Scientist: What surface of the target does this nanobody cover?

Colleague: Mostly strands, along with a few loop residues, on a DUF7352 domain-containing protein from Actinomycetes. Every structure and binding effect we discuss is inferred by computation, not observed.

Scientist: The target sequence, possibly one domain of the protein, is: MGETRTIYRSAIPVDDGQHVLDLTGPIVHVATRSEDYVEVWHIHNPGEPADARTFRVYGTGHPDVEGVHVGTAVTPSGRLVWHLMELGGERRG

The starting nanobody is: EVQLVESGGGLVQAGGSLRLSCVASGITLSTDNVAWYRQPPGNERDWVATIFHDSTTYADSVKGRFTVSRDNAKNTLYLQMNSLEPEDTATYYCWDATNPIWGQGTLVTVSS

Here is the predicted structure of the unmutated complex.
Amino acid sequence: MGETRTIYRSAIPVDDGQHVLDLTGPIVHVATRSEDYVEVWHIHNPGEPADARTFRVYGTGHPDVEGVHVGTAVTPSGRLVWHLMELGGERRG
Amino acid sequence: EVQLVESGGGLVQAGGSLRLSCVASGITLSTDNVAWYRQPPGNERDWVATIFHDSTTYADSVKGRFTVSRDNAKNTLYLQMNSLEPEDTATYYCWDATNPIWGQGTLVTVSS
């Protein structure tokens, strides 16, 4: 039985505000199966301290986009495209 | 059935305190990213605070006045609100980002 890294999924509501998730590893995928939130798949590292990560969700054409792009999700209807941006973050390699 | 139920809202005078509860059933909160949001009358829902294990993070507008905590034995999330202001008037929601699911909300009204 492993105490190894696991891929978790966490959701971010779609609205104009800031959203915070406490994560222990990198985001590896962004998608959605809902019209009302964006999903991030991320590596969970047991025993590692969580970092507070701040996000905003933008629609295509939305002005004044801030932050570093994390990923883009198309809603199940295909009508909406959401771009997830991380605020105050820098890409980590 | 997965469900989050908030309670503890009500009418309180400015400067007062209130503790909100969010009871989870069908899921275990201890392993999830869980948050409080609030929706002021006629406005958008705003993030308030997040808890994951022992990590807590707060919006600038509530930092120092609000405290989020969790009782794993009761599968319950709490929001302790102190030094309340009229601008804190809102419907407060809990959000489990892992499942994902919203609670139904509890109304807090802060009068001057």

Numbering runs sequentially along each chain, with no antibody scheme. Say we engineer N99D into the binder's CDR3. Gain, loss, or no real change?

Colleague: A predicted gain. Binder Asn99 only grazes target Arg9, and Asp99 has no lasting contact. The benefit may be indirect: binder Trp95 gains a hydrogen bond to the target's Ala11 backbone, and binder Ala97 settles against target Ser10. N99D joins the template, the best design so far, on which each round builds.

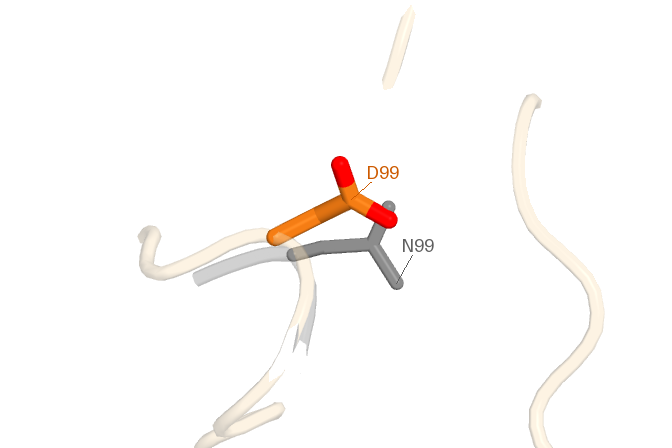
N99D, with the old side chain gray and the new one orange; target residues, blue in close-ups, are too distant to appear. Only one of the repeated predictions is pictured each time, with dashes for its possible hydrogen bonds; a bond that most other predictions lack is treated as absent in the text.

Scientist: Before I order P100V, next door, does it hurt binding?

Colleague: Yes, predicted binding suffers badly. Valine meets target Ala11 and Tyr37 as proline does, but Trp95's new hydrogen bond disappears, as do binder Ser55's bond to target Asp22 and binder Tyr37's contact with target Pro13. Proline's rigid ring may hold the loop in shape.

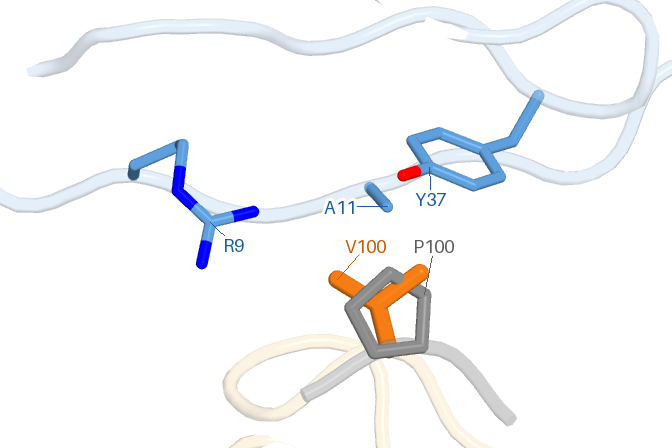
P100V with target Arg9, Ala11 and Tyr37.

Scientist: How does F52I, in CDR2, bind compared with the template?

Colleague: Far more weakly, as modelled. Binder Phe52 spans target Asp22, His44 and Ala50, while isoleucine reaches only Asp22. Being hydrophobic is apparently not enough without the ring's reach.

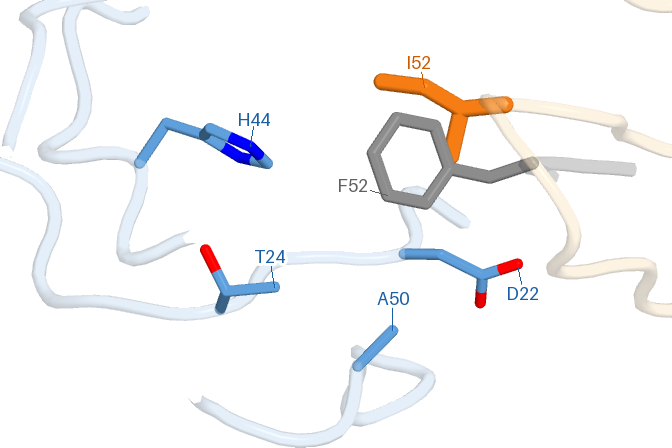
F52I with target Asp22, Thr24, His44 and Ala50.

Scientist: Suppose we build in P100I. Gain, loss, or neither?

Colleague: A computed loss. Isoleucine keeps target Ala11 and Tyr37 and adds Arg9 and Glu39. However, binder Trp95 loses its Ala11 bond and its contact with target Tyr37, and binder Ala97 leaves target Ser10. The added contacts seem not to repay that disturbance.

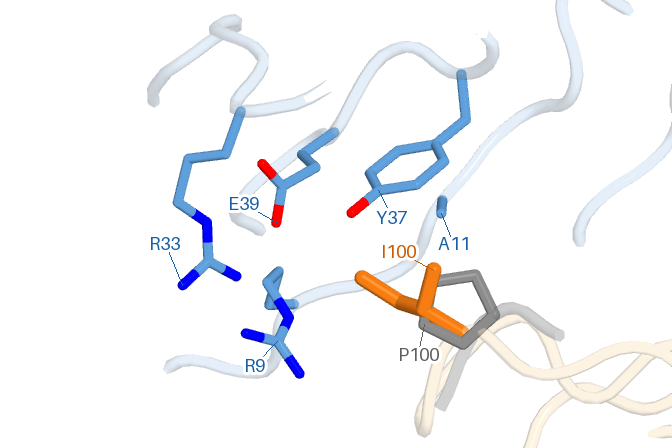
P100I with target Arg9, Ala11, Tyr37 and Glu39.

Scientist: Would the CDR1 substitution N33S hurt binding?

Colleague: Yes, it is expected to suffer. Binder Asn33 rests on target Leu21 and hydrogen-bonds to the target's Asp22 backbone. Serine, probably too short, loses the bond and only brushes Leu21.

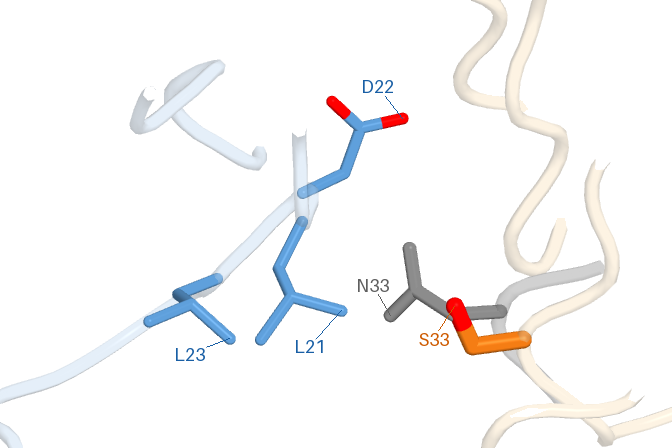
N33S with target Leu21, Asp22 and Leu23.

Scientist: Describe how N33R compares with the template.

Colleague: It is predicted to bind much more weakly. Arginine keeps the Asp22 backbone bond and adds one to target Ser10, but it leaves Leu21 and the binder shifts. Binder Thr50 loses its bond to target Val20, and Phe52 comes off Asp22. Accommodating the long side chain seems to cost contacts elsewhere.

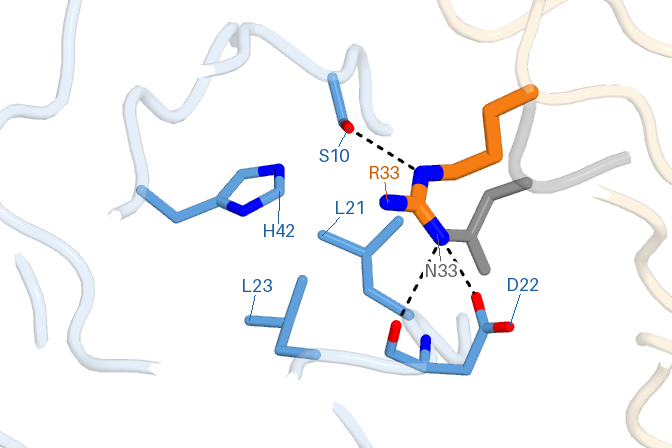
N33R with target Ser10, Leu21, Asp22 and His42.

Scientist: Say we make it N33G. Gain, loss, or no change?

Colleague: A large predicted loss. Glycine has no side chain to lay against target Leu21, but this variant cannot be placed reliably on the target, so its contacts offer no explanation.

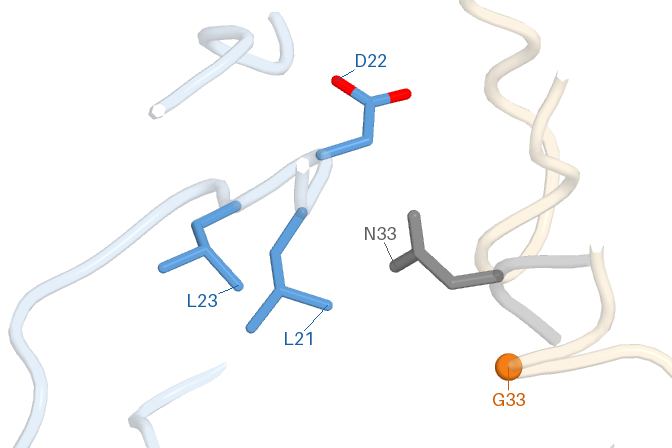
N33G with target Leu21, Asp22 and Leu23.

Scientist: Before T50F, in CDR2, goes on the order sheet, does it do harm?

Colleague: Yes, modelled binding drops sharply. Binder Thr50 sits against target Val20 and hydrogen-bonds to its backbone. Phenylalanine has no hydroxyl and lies on target Leu21 and Asp22 instead. It may crowd out binder Asn33, which trades those two partners for target Arg9 and Ser10.

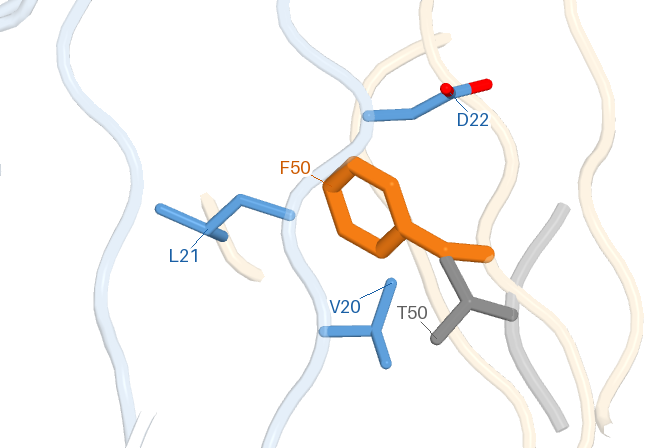
T50F with target Val20, Leu21 and Asp22.

Scientist: How does T50I bind relative to the template?

Colleague: Much more weakly, by prediction. Isoleucine is branched like threonine and touches target Val20 and Asp22, but cannot make the hydrogen bond. Binder Phe52 also loses target His44, and binder Thr57 loses Val20. Both substitutions suggest that a small polar side chain suits this exposed stretch of backbone.

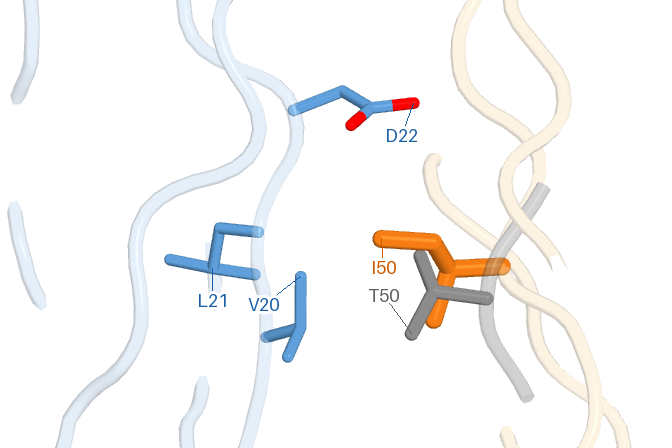
T50I with target Val20, Leu21 and Asp22.

Scientist: Say we engineer T57W into CDR2. Which way does binding go?

Colleague: Steeply down, in the computation. Binder Thr57 contacts target Val20 and Ala52 and hydrogen-bonds to Asp22. Tryptophan retains only Ala52, the binder moves, and Ser55's bond to Asp22 goes too. The bulky ring probably breaks up a pair of hydroxyls well matched to that acidic residue.

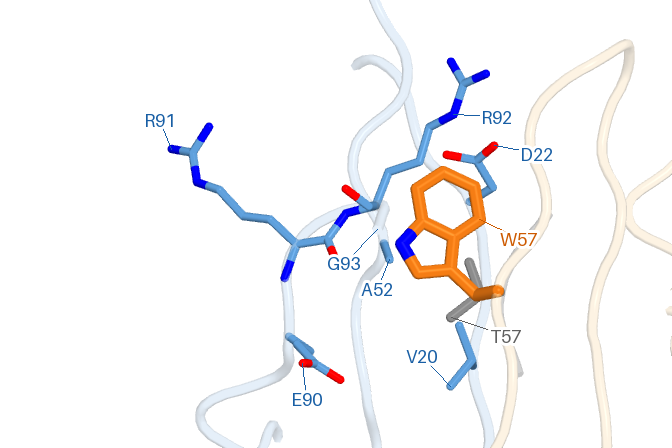
T57W with target Val20, Asp22, Ala52 and Glu90 through Gly93.

Scientist: If I order F52V, does binding suffer?

Colleague: Yes, severely, the predictions say. Like isoleucine, valine keeps target Asp22 but gives up His44 and Ala50. No other contacts change, which again points to insufficient reach.

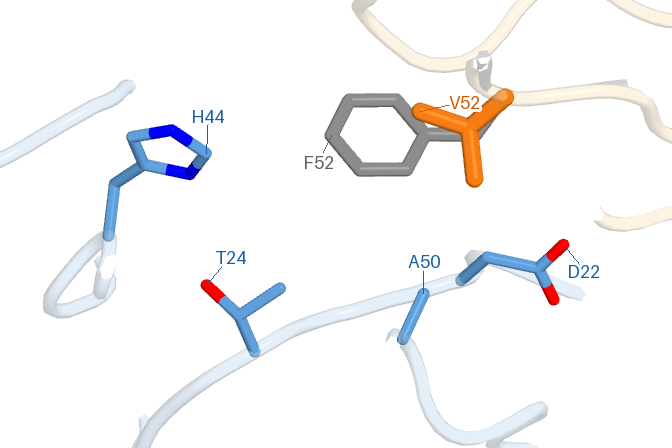
F52V with target Asp22, Thr24, His44 and Ala50.

Scientist: How does the N33M variant compare?

Colleague: It is expected to bind about as the template does. Methionine loses the backbone bond but lies along target Ser10, Leu21 and Asp22. Other contacts are exchanged: the target's Val20 backbone, for instance, bonds to binder Tyr37 instead of Thr50. Packing and rearrangement can apparently make up for asparagine's bond. With no advantage to the change, Asn33 stays.

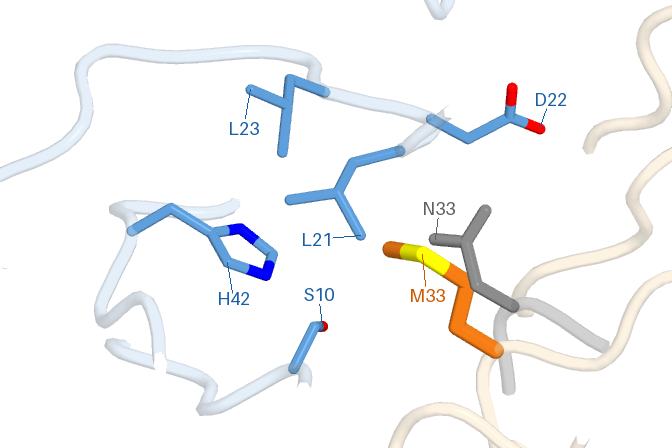
N33M with target Ser10, Leu21, Asp22 and His42.

Scientist: Suppose we introduce P100L. Gain, loss, or no real change?

Colleague: A large computed loss. Leucine preserves the contacts with target Ala11 and Tyr37, yet binder Trp95 again loses its bond to the Ala11 backbone. Valine, isoleucine and leucine all share that effect, supporting the idea that proline positions its neighbours.

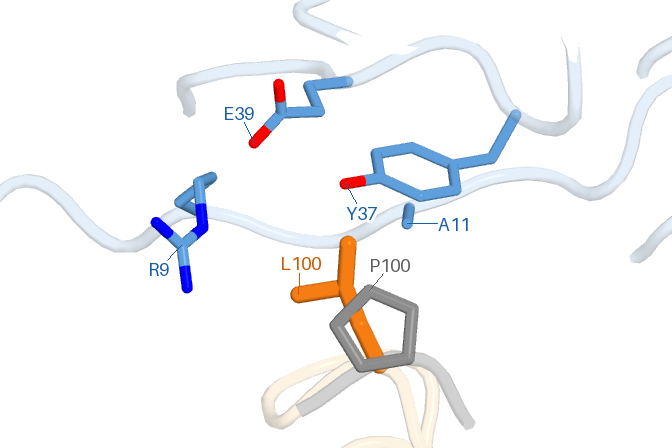
P100L with target Arg9, Ala11, Tyr37 and Glu39.

Scientist: Before I order A97L, in CDR3, tell me: does it hurt?

Colleague: Yes, predicted binding weakens. Leucine keeps alanine's contact with target Ser10 and its backbone-to-backbone bond with Ala11. But binder Asn33 swaps target Leu21 and Asp22 for Arg9 and Ser10, as it does with T50F, so the extra bulk may displace it.

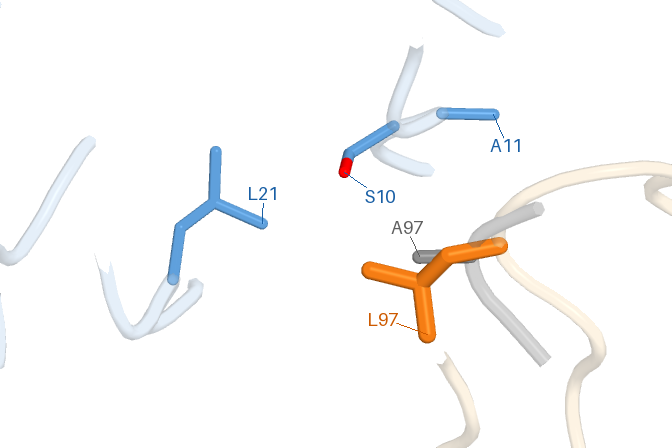
A97L with target Ser10, Ala11 and Leu21.

Scientist: Describe how N33Y binds next to the template.

Colleague: Far more weakly, as computed. No trustworthy arrangement of the complex emerges. The ring may be too large for asparagine's place beside target Leu21 and Asp22, but that is conjecture.

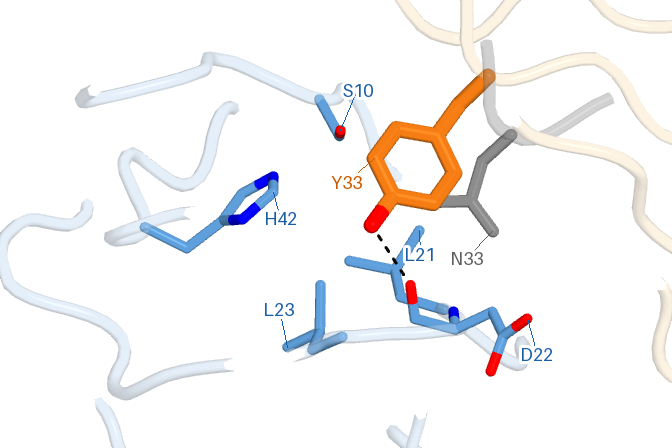
N33Y with target Ser10, Leu21, Asp22 and His42.

Scientist: Say we put T31N into CDR1. Gain, loss, or neither?

Colleague: A predicted gain. Binder Thr31 has no stable contact, and Asn31 merely skims target Tyr8. Elsewhere, the binder's framework Arg45 forms a salt bridge with target Asp15 and Ser55 nestles against Asp22, while Phe52 loses Ala50. The new charge pair may help, though the contacts don't show how the substitution brings it about. T31N is carried forward.

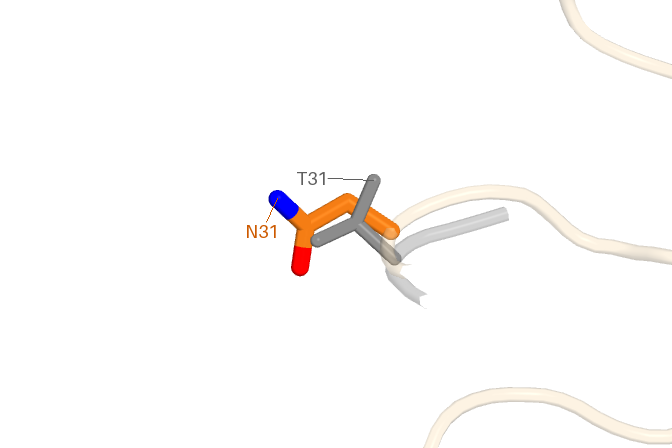
T31N, with no target residue near enough to be drawn.

Scientist: Which design comes out best overall?

Colleague: The one carrying N99D and T31N. It is predicted to bind far better than the starting nanobody, and its interface is modelled with confidence. Its sequence is: EVQLVESGGGLVQAGGSLRLSCVASGITLSNDNVAWYRQPPGNERDWVATIFHDSTTYADSVKGRFTVSRDNAKNTLYLQMNSLEPEDTATYYCWDATDPIWGQGTLVTVSS

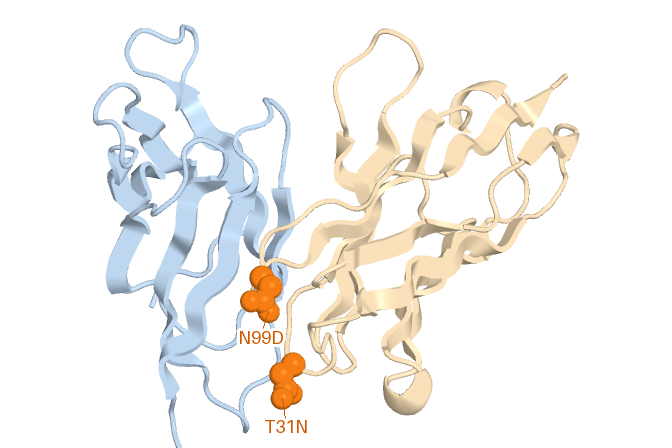
The final complex, with the target pale blue, the binder pale orange, and the T31N and N99D side chains as orange spheres.

Scientist: So what does this target want from a binder?

Colleague: Along the target strand from Val20 to Asp22, the predictions favor compact hydrogen-bonding side chains: binder Thr50 for the Val20 backbone, and Ser55 and Thr57 for Asp22. Binder position 33 does best with a medium-sized side chain that rests on target Leu21, either asparagine or methionine. At binder position 52 they favor phenylalanine, whose ring finally spans target Tyr8, Asp22 and His44.

Along target Arg9 to Pro13, they favor a CDR3 with a small Ala97 pairing backbone to backbone with Ala11, Trp95 bonding to that same residue, and Pro100 apparently keeping the geometry. The binder's framework takes part too, with Tyr37 and Trp102 on target Pro13, Trp47 on Val20 and Arg45 paired with Asp15. The roles of these framework residues, Ser55 and Trp95 rest on contacts alone, since no round substitutes them.

The predictions disfavor bulk at binder positions 50, 57 and 97, smaller aliphatic side chains at 52, branched ones at 100, and very small or very large ones at 33. They favor preserving that core, with Asn31 and Asp99 at the margins, where the benefit seems to come through other residues' contacts.